# Nanobody mutations at a helical site on a Nitrosopumilus HPt domain-containing protein

A surface that mixes charged and nonpolar side chains poses a chemical problem: covering its hydrophobic patches can also strip water from the charges beside them. A nanobody (VHH) faced such a site, mostly helical, on an HPt domain-containing protein from Nitrosopumilus. All structures and outcomes here came from computation, not experiment.

Target sequence: MSDEFLAVATREIGEDLAGLEAIFTICKNDRDVISNADNFQKHTHKIRGLAPMMGKASLGKISGSLDTLLKTVLPGNDVDGIFDLLSEILPFMKSLMADDACDFLAVEEKISKIQNVSN

Starting nanobody: QVQLQESGGGLVQAGGSLRLSCAASGRTISDFAMGWFRQAPGKEREFVAAIKRFSGRTNYADSVKGRFTISRDNAKNTVYLQMNSLKPEDTAVYYCAADLLGLRRDEYDYWGQGTQVTVSS

The two are predicted to dock like this:
Amino acid sequence: MSDEFLAVATREIGEDLAGLEAIFTICKNDRDVISNADNFQKHTHKIRGLAPMMGKASLGKISGSLDTLLKTVLPGNDVDGIFDLLSEILPFMKSLMADDACDFLAVEEKISKIQNVSN
Amino acid sequence: QVQLQESGGGLVQAGGSLRLSCAASGRTISDFAMGWFRQAPGKEREFVAAIKRFSGRTNYADSVKGRFTISRDNAKNTVYLQMNSLKPEDTAVYYCAADLLGLRRDEYDYWGQGTQVTVSS
Repeated sequence: MSDEFLAVATREIGEDLAGLEAIFTICKNDRDVISNADNFQKHTHKIRGLAPMMGKASLGKISGSLDTLLKTVLPGNDVDGIFDLLSEILPFMKSLMADDACDFLAVEEKISKIQNVSN
Repeated sequence: QVQLQESGGGLVQAGGSLRLSCAASGRTISDFAMGWFRQAPGKEREFVAAIKRFSGRTNYADSVKGRFTISRDNAKNTVYLQMNSLKPEDTAVYYCAADLLGLRRDEYDYWGQGTQVTVSS
């Protein structure tokens, strides 16, 4: 990978994380999150694709789990606590850019339980 | 791994106040959502209060709202529970707990040893 490619990808992931935060800032409750799922999903989709290329595999997996939740679970179900989930997950994703995946497995497992409830 | 140690329990008269502390070691409390739970003799452990890791949002059991306040001091690596207007039914062993997300009351991963609070009438 060229240094120029890595710099552009880093900037784009940063912009998508800021986009997620900006959307979340206007949400007040679970209903607002669900109403904005498409807007959230376009950012999580891009991060899902870019983060592994940056060597941020943990961010990529978290983004993928969240992307799936936003795309396939929220439109078909009421998910209690999605606002509280995002209030903690979005800053966690930001921290994965700056730090290793020291808590990744535990966090990913908690997200996966939400996805499994609809089965 | 994080280790949690509660202190500040004791005997207090109804209407009184008490402040519990939870000192953490091994890891910083800024890595966790923090919570307080309690267990009275013959009862199941129940949720008391929590503070989220990132948002700082606090949640309380209905039985303690307006009387108890959870707070954290990252510089001292310590979480507090300020307990005011204490009642005999607040008598219990109080436990500090930590979790990476703190979304569910039954999913806290790390626990202290507990401190006894006894409220006399």

Residues were numbered sequentially along each chain, without an antibody scheme. Each mutant was made from, and compared with, the best design so far, called the reference.

## 1. Leu103 to Asn, Arg104 to Leu

In the binder's CDR3, Leu103 lay against target Asp84 and Leu85, while Arg104 had no steady partner. The mutant ranked lower than the starting design, which remained the reference. It could not be placed reliably on the target. Polar asparagine may have suited target Leu85 poorly, although neither mutation was tested alone.

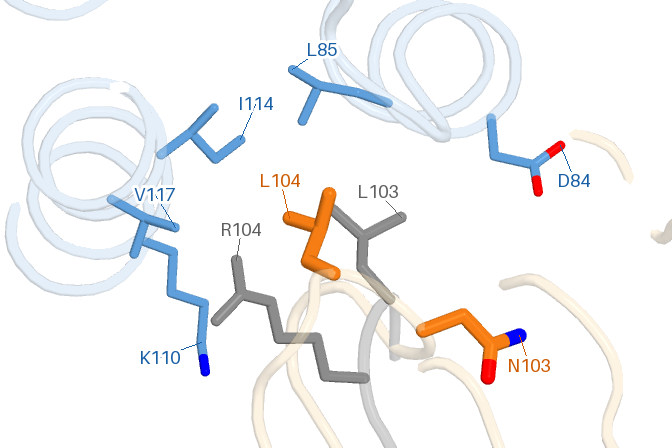
Leu103 to Asn and Arg104 to Leu near target Asp84 and Leu85, with old side chains gray, new ones orange and target residues blue. These views use one predicted model apiece and draw its polar contacts as dashes; the description keeps to bonds found in a majority of the models.

## 2. Arg53 to Leu, Phe54 to Leu

Both CDR2 residues made backbone hydrogen bonds to target Glu88, and Phe54 also rested against target Glu88, Pro91 and Phe92. Predicted affinity decreased, and the pair was dropped. No dependable binding geometry emerged, but leucine plausibly covered that patch less fully than the aromatic ring.

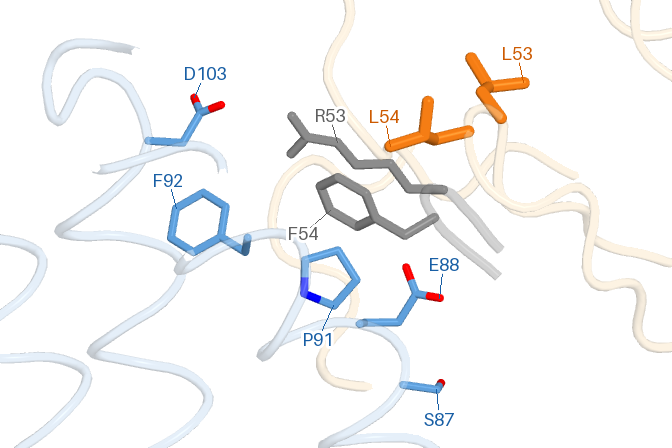
Arg53 to Leu and Phe54 to Leu, overlaid on the reference pose near target Glu88, Pro91 and Phe92.

## 3. Leu100 to Val

Leu100 in CDR3 touched target Asp103 and Val107. The mutant ranked higher and became the reference. Valine kept those contacts and added target Ala106 and Lys110, suggesting that its shorter, β-branched side chain fitted more closely against the helix.

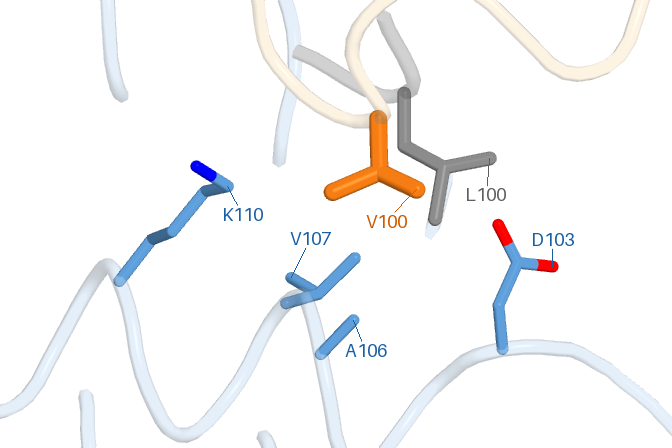
Leu100 to Val among target Asp103, Ala106, Val107 and Lys110.

## 4. Ser55 to Thr

Ser55 in CDR2 made backbone and side-chain hydrogen bonds with target Glu88. The mutant scored below the reference and was set aside. Threonine preserved the bonds and also reached target Ser87, so the contacts did not explain the decline.

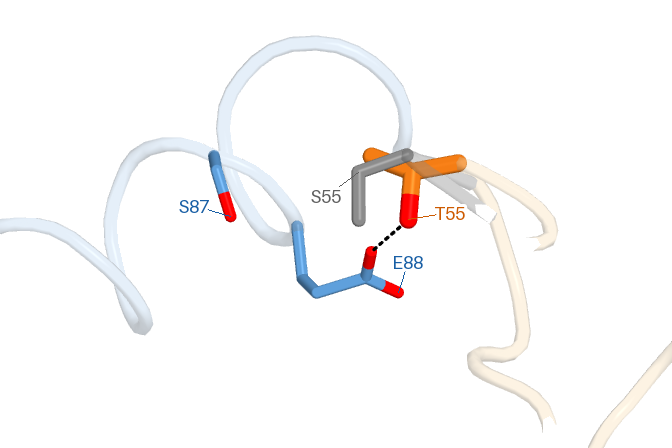
Ser55 to Thr beside target Ser87 and Glu88.

## 5. Arg27 to Met, Leu103 to Asn, Glu107 to Lys

Arg27 in CDR1 formed a salt bridge with target Asp103. In CDR3, Leu103 touched target Asp84 and Leu85, and Glu107 made a backbone hydrogen bond to target Lys110. By the model, the mutant was far less likely to bind, and it was discarded. Its placement was uncertain. Methionine could not form the salt bridge, and the new lysine may have been repelled by target Lys110.

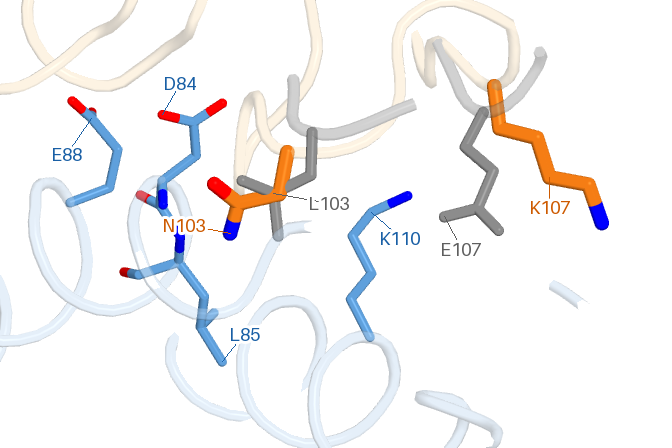
Leu103 to Asn and Glu107 to Lys, overlaid on the reference pose near target Asp84, Leu85 and Lys110.

## 6. Lys52 to Phe, Ser55 to Thr, Glu107 to Asp

In CDR2, Lys52 leaned against target Glu88 and Ser55 hydrogen-bonded to it, while Glu107 in CDR3 had its backbone bond to target Lys110. The combination was predicted to stabilize the complex, and all three mutations were carried forward.

Phe52 touched target Asp84 as well as Glu88, and Thr55 again added target Ser87. Asp107 kept the backbone bond, lay against target Lys110 and formed salt bridges with it and Lys113. Since Thr55 alone had ranked lower, the gain probably came from the ring, the repositioned carboxylate or their combined effect.

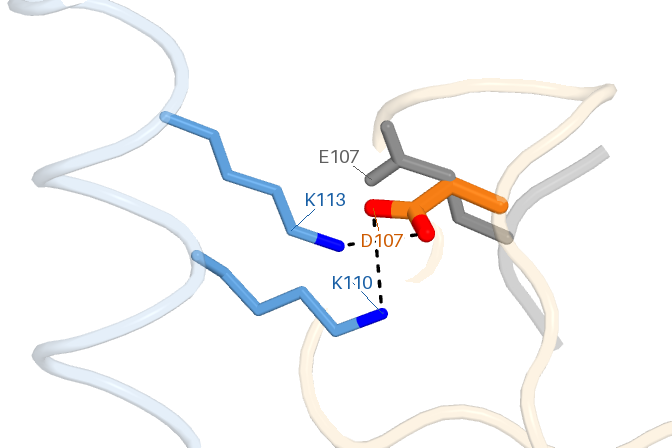
Glu107 to Asp beside target Lys110 and Lys113.

## 7. Arg27 to Asp, Leu101 to Asp, Asp107 to Arg

Arg27 in CDR1 paired with target Asp103. In CDR3, Leu101 contacted target Ile89, Val107 and Lys110, and Asp107 bridged target Lys110 and Lys113. Predicted affinity decreased sharply, and the reference stood. The model found no trustworthy arrangement. The reversals would have set like charges together, and Asp101 would have faced nonpolar groups, so any of the mutations could have contributed.

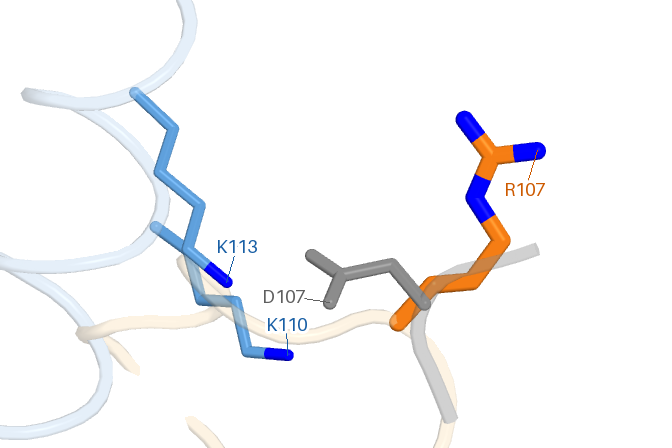
Asp107 to Arg, overlaid on the reference pose near target Lys110 and Lys113.

## 8. Leu101 to Asp

This mutant changed only Leu101, the CDR3 residue lying against target Ile89, Val107 and Lys110. It ranked far lower and was not kept. No reliable complex was obtained. This mutation alone was thus enough for a large loss, probably because a carboxylate is costly to bury against aliphatic side chains.

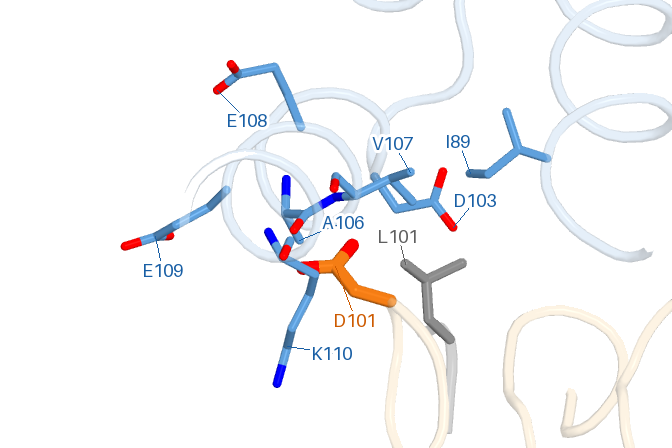
Leu101 to Asp, overlaid on the reference pose near target Ile89, Val107 and Lys110.

## 9. Leu101 to Ile, Asp107 to Glu

Binder Leu101 covered target Ile89, Val107 and Lys110, and binder Asp107 paired with target Lys110 and Lys113. The mutations were predicted to destabilize the complex and were dropped. Ile101 no longer reached target Val107, while Glu107 retained only the backbone hydrogen bond. Side-chain shape apparently mattered even with hydrophobicity and charge preserved, though the two effects were not separated.

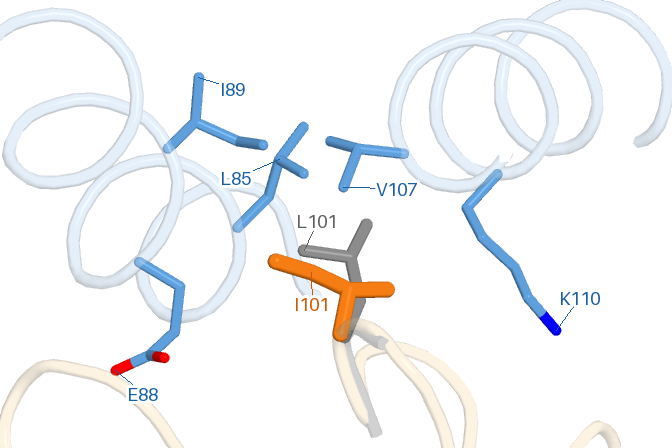
Leu101 to Ile near target Ile89, Val107 and Lys110.

## 10. Phe52 to Asn, Arg57 to His

In CDR2, Phe52 lay across target Asp84 and Glu88, and Arg57 formed a salt bridge with that aspartate. The mutant scored far below the reference, which was retained. Asn52 touched only target Glu88, and His57 made no lasting contact. Both positions had therefore released target Asp84, a possible contributor to the loss.

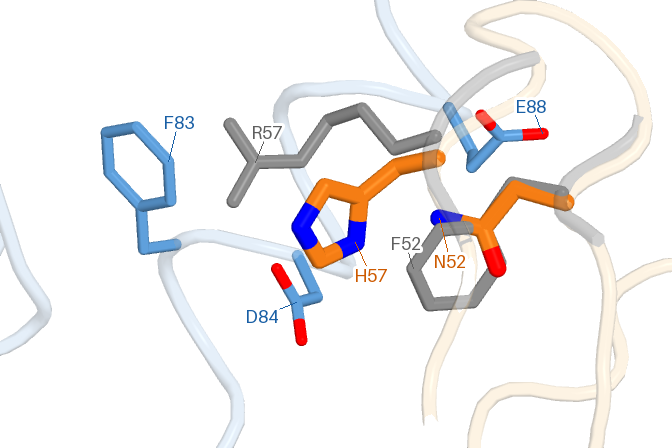
Phe52 to Asn and Arg57 to His near target Phe83, Asp84 and Glu88.

## 11. Phe54 to Arg, Thr55 to Asn, Asp99 to Trp

In CDR2, Phe54 touched target Glu88, Pro91 and Phe92, Thr55 touched target Ser87, and both hydrogen-bonded to Glu88. Asp99 in CDR3 paired with target Lys110. Binding became much less likely, by the model, and the mutant was discarded. Its position was unresolved. A charge on the nonpolar patch and a bulky indole replacing a salt bridge were both plausible causes.

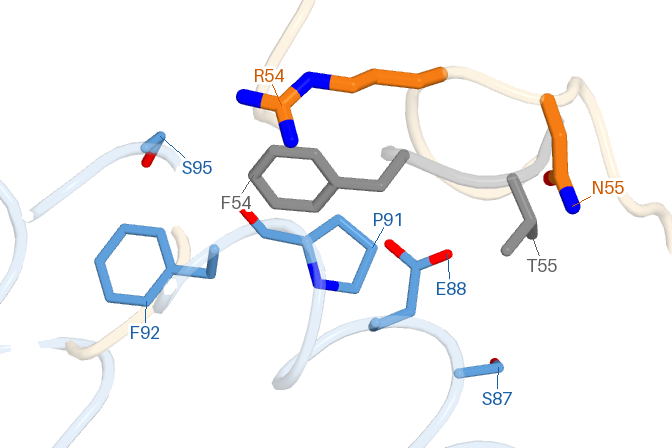
Phe54 to Arg and Thr55 to Asn, overlaid on the reference pose near target Glu88, Pro91 and Phe92.

## 12. Phe52 to Lys, Arg57 to Ile

Binder Phe52 contacted target Asp84 and Glu88, and binder Arg57 paired with the same aspartate. Predicted affinity was essentially unchanged, so the reference stayed. Lys52 touched only target Glu88, and Ile57 had no steady partner. Mutant 10 had lost the same contacts, so those losses alone did not explain its decline. Lysine may have compensated here by keeping a positive charge near the acidic patch.

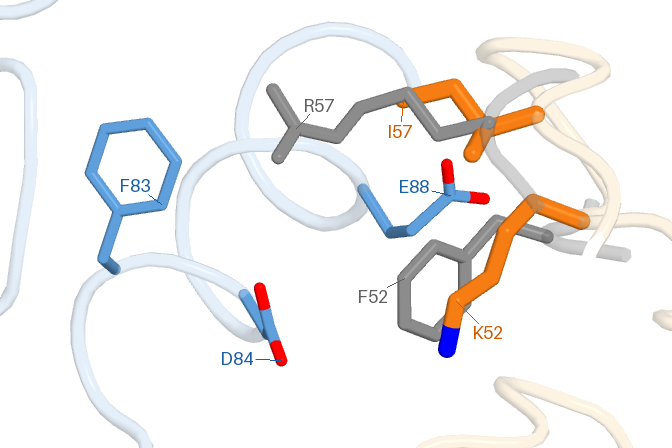
Phe52 to Lys and Arg57 to Ile near target Phe83, Asp84 and Glu88.

## 13. Ala33 to Gly, Leu103 to Val

Ala33 in CDR1 had no persistent target contact, and Leu103 in CDR3 touched target Asp84 and Leu85. The mutant scored above the reference and replaced it. Val103 kept those neighbors and added target Glu88, while binder Thr55 shifted its packing from target Ser87 to Glu88. The smaller valine may have let the loops settle around this glutamate. Gly33 likewise made no steady contact, but an indirect effect could not be excluded.

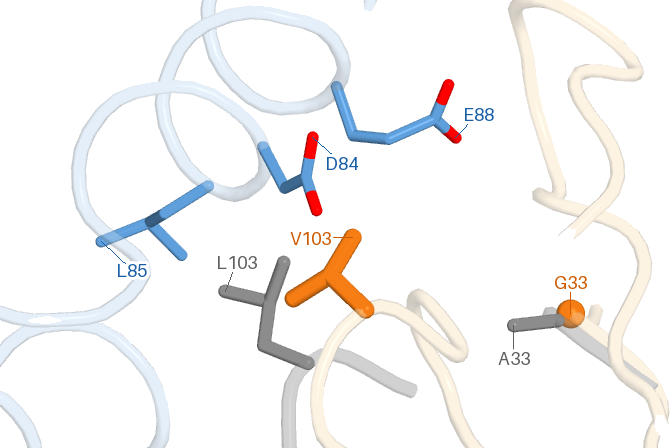
Ala33 to Gly and Leu103 to Val, shown with target Asp84, Leu85 and Glu88.

## 14. Arg53 to Lys, Phe54 to Met, Val103 to Leu

In CDR2, Arg53 now paired with target Asp103 besides its backbone bond to target Glu88, and Phe54 covered target Glu88, Pro91 and Phe92. Val103 in CDR3 touched target Asp84, Leu85 and Glu88. The set was predicted to destabilize the complex greatly and was not adopted.

Lys53 lost the salt bridge, and binder Leu103 and Thr55 no longer packed against target Glu88. These losses probably contributed. Met54 kept the ring's partners, although a flexible chain may have fitted them less well.

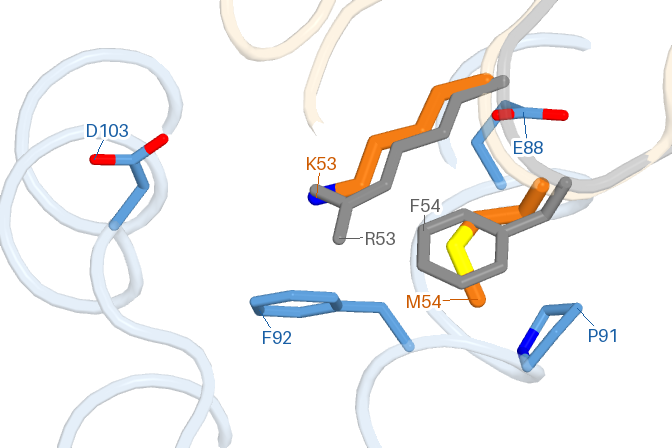
Arg53 to Lys and Phe54 to Met near target Glu88, Pro91, Phe92 and Asp103.

## 15. Phe52 to Leu, Leu101 to Pro

Phe52 in CDR2 met target Asp84 and Glu88, and Leu101 in CDR3 met target Ile89, Val107 and Lys110. The mutant ranked much lower, leaving the reference in place. Its contacts could not be assigned with confidence. Proline may have distorted CDR3 and reduced its nonpolar reach, though Leu52 could also have contributed.

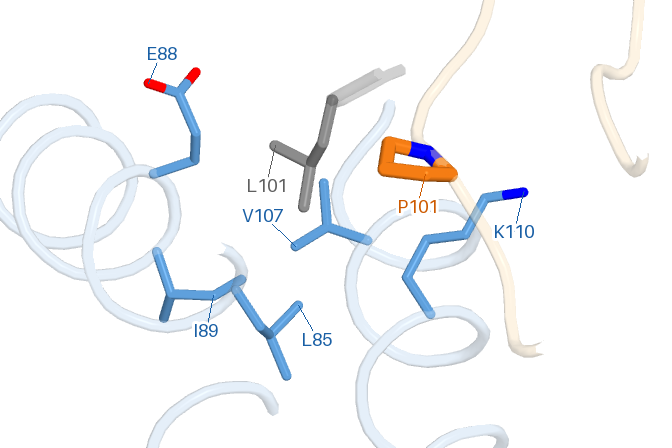
Leu101 to Pro, overlaid on the reference pose near target Ile89, Val107 and Lys110.

## 16. Phe54 to Ser, Val100 to Phe

Phe54 in CDR2 rested on target Glu88, Pro91 and Phe92, and Val100 in CDR3 on target Asp103, Ala106, Val107 and Lys110. A large decrease in predicted affinity followed, and neither mutation was kept. The binding mode was ill defined. Serine probably left the nonpolar patch uncovered, while phenylalanine may have crowded a position where valine had outranked leucine.

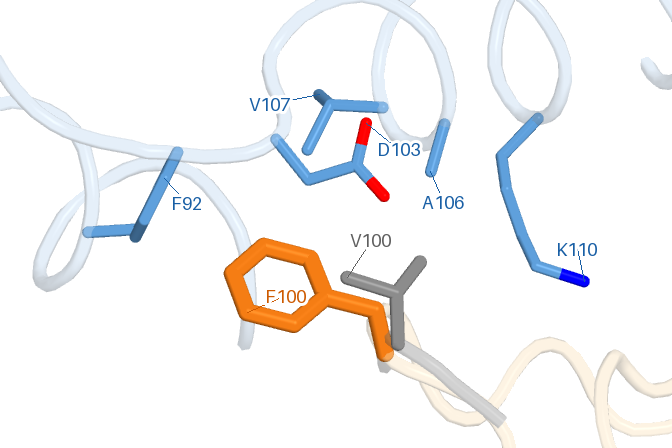
Val100 to Phe near target Phe92, Asp103, Ala106, Val107 and Lys110.

## The final design and what the predictions favored

Mutant 13 was the best design overall and ranked far higher than the start, with a confidently predicted interface. It carried Ala33 to Gly, Lys52 to Phe, Ser55 to Thr, Leu100 to Val, Leu103 to Val and Glu107 to Asp.

Final nanobody: QVQLQESGGGLVQAGGSLRLSCAASGRTISDFGMGWFRQAPGKEREFVAAIFRFTGRTNYADSVKGRFTISRDNAKNTVYLQMNSLKPEDTAVYYCAADVLGVRRDDYDYWGQGTQVTVSS

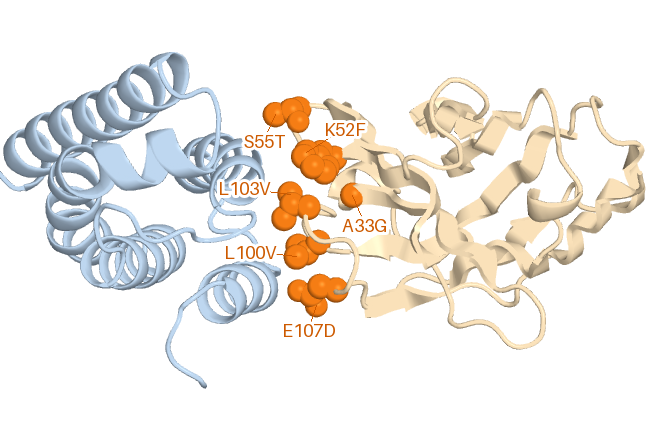
The final complex, with the target pale blue, the binder pale orange and side chains that differ from the start as orange spheres.

In CDR2, the predictions favored hydrogen bonds from positions 53 to 55 to target Glu88, an aromatic ring at 54 against target Pro91 and Phe92, and arginine at 53 opposite target Asp103. Binder Phe52 and Arg57 engaged target Asp84, although lysine and isoleucine together served about as well.

In CDR3, they favored compact valines at 100 and 103, and leucine at 101 against target Ile89 and Val107. Binder Asp99, Asp107 and Asp109 supplied short acidic side chains around target Lys110, with Asp107 also reaching target Lys113.

The clearest feature to avoid was a negative charge at binder position 101. On the weaker evidence of combined mutations, the predictions also disfavored replacing binder Phe54, or placing proline at 101, asparagine at 103, large aromatics at 99 or 100, or a positive charge at 107.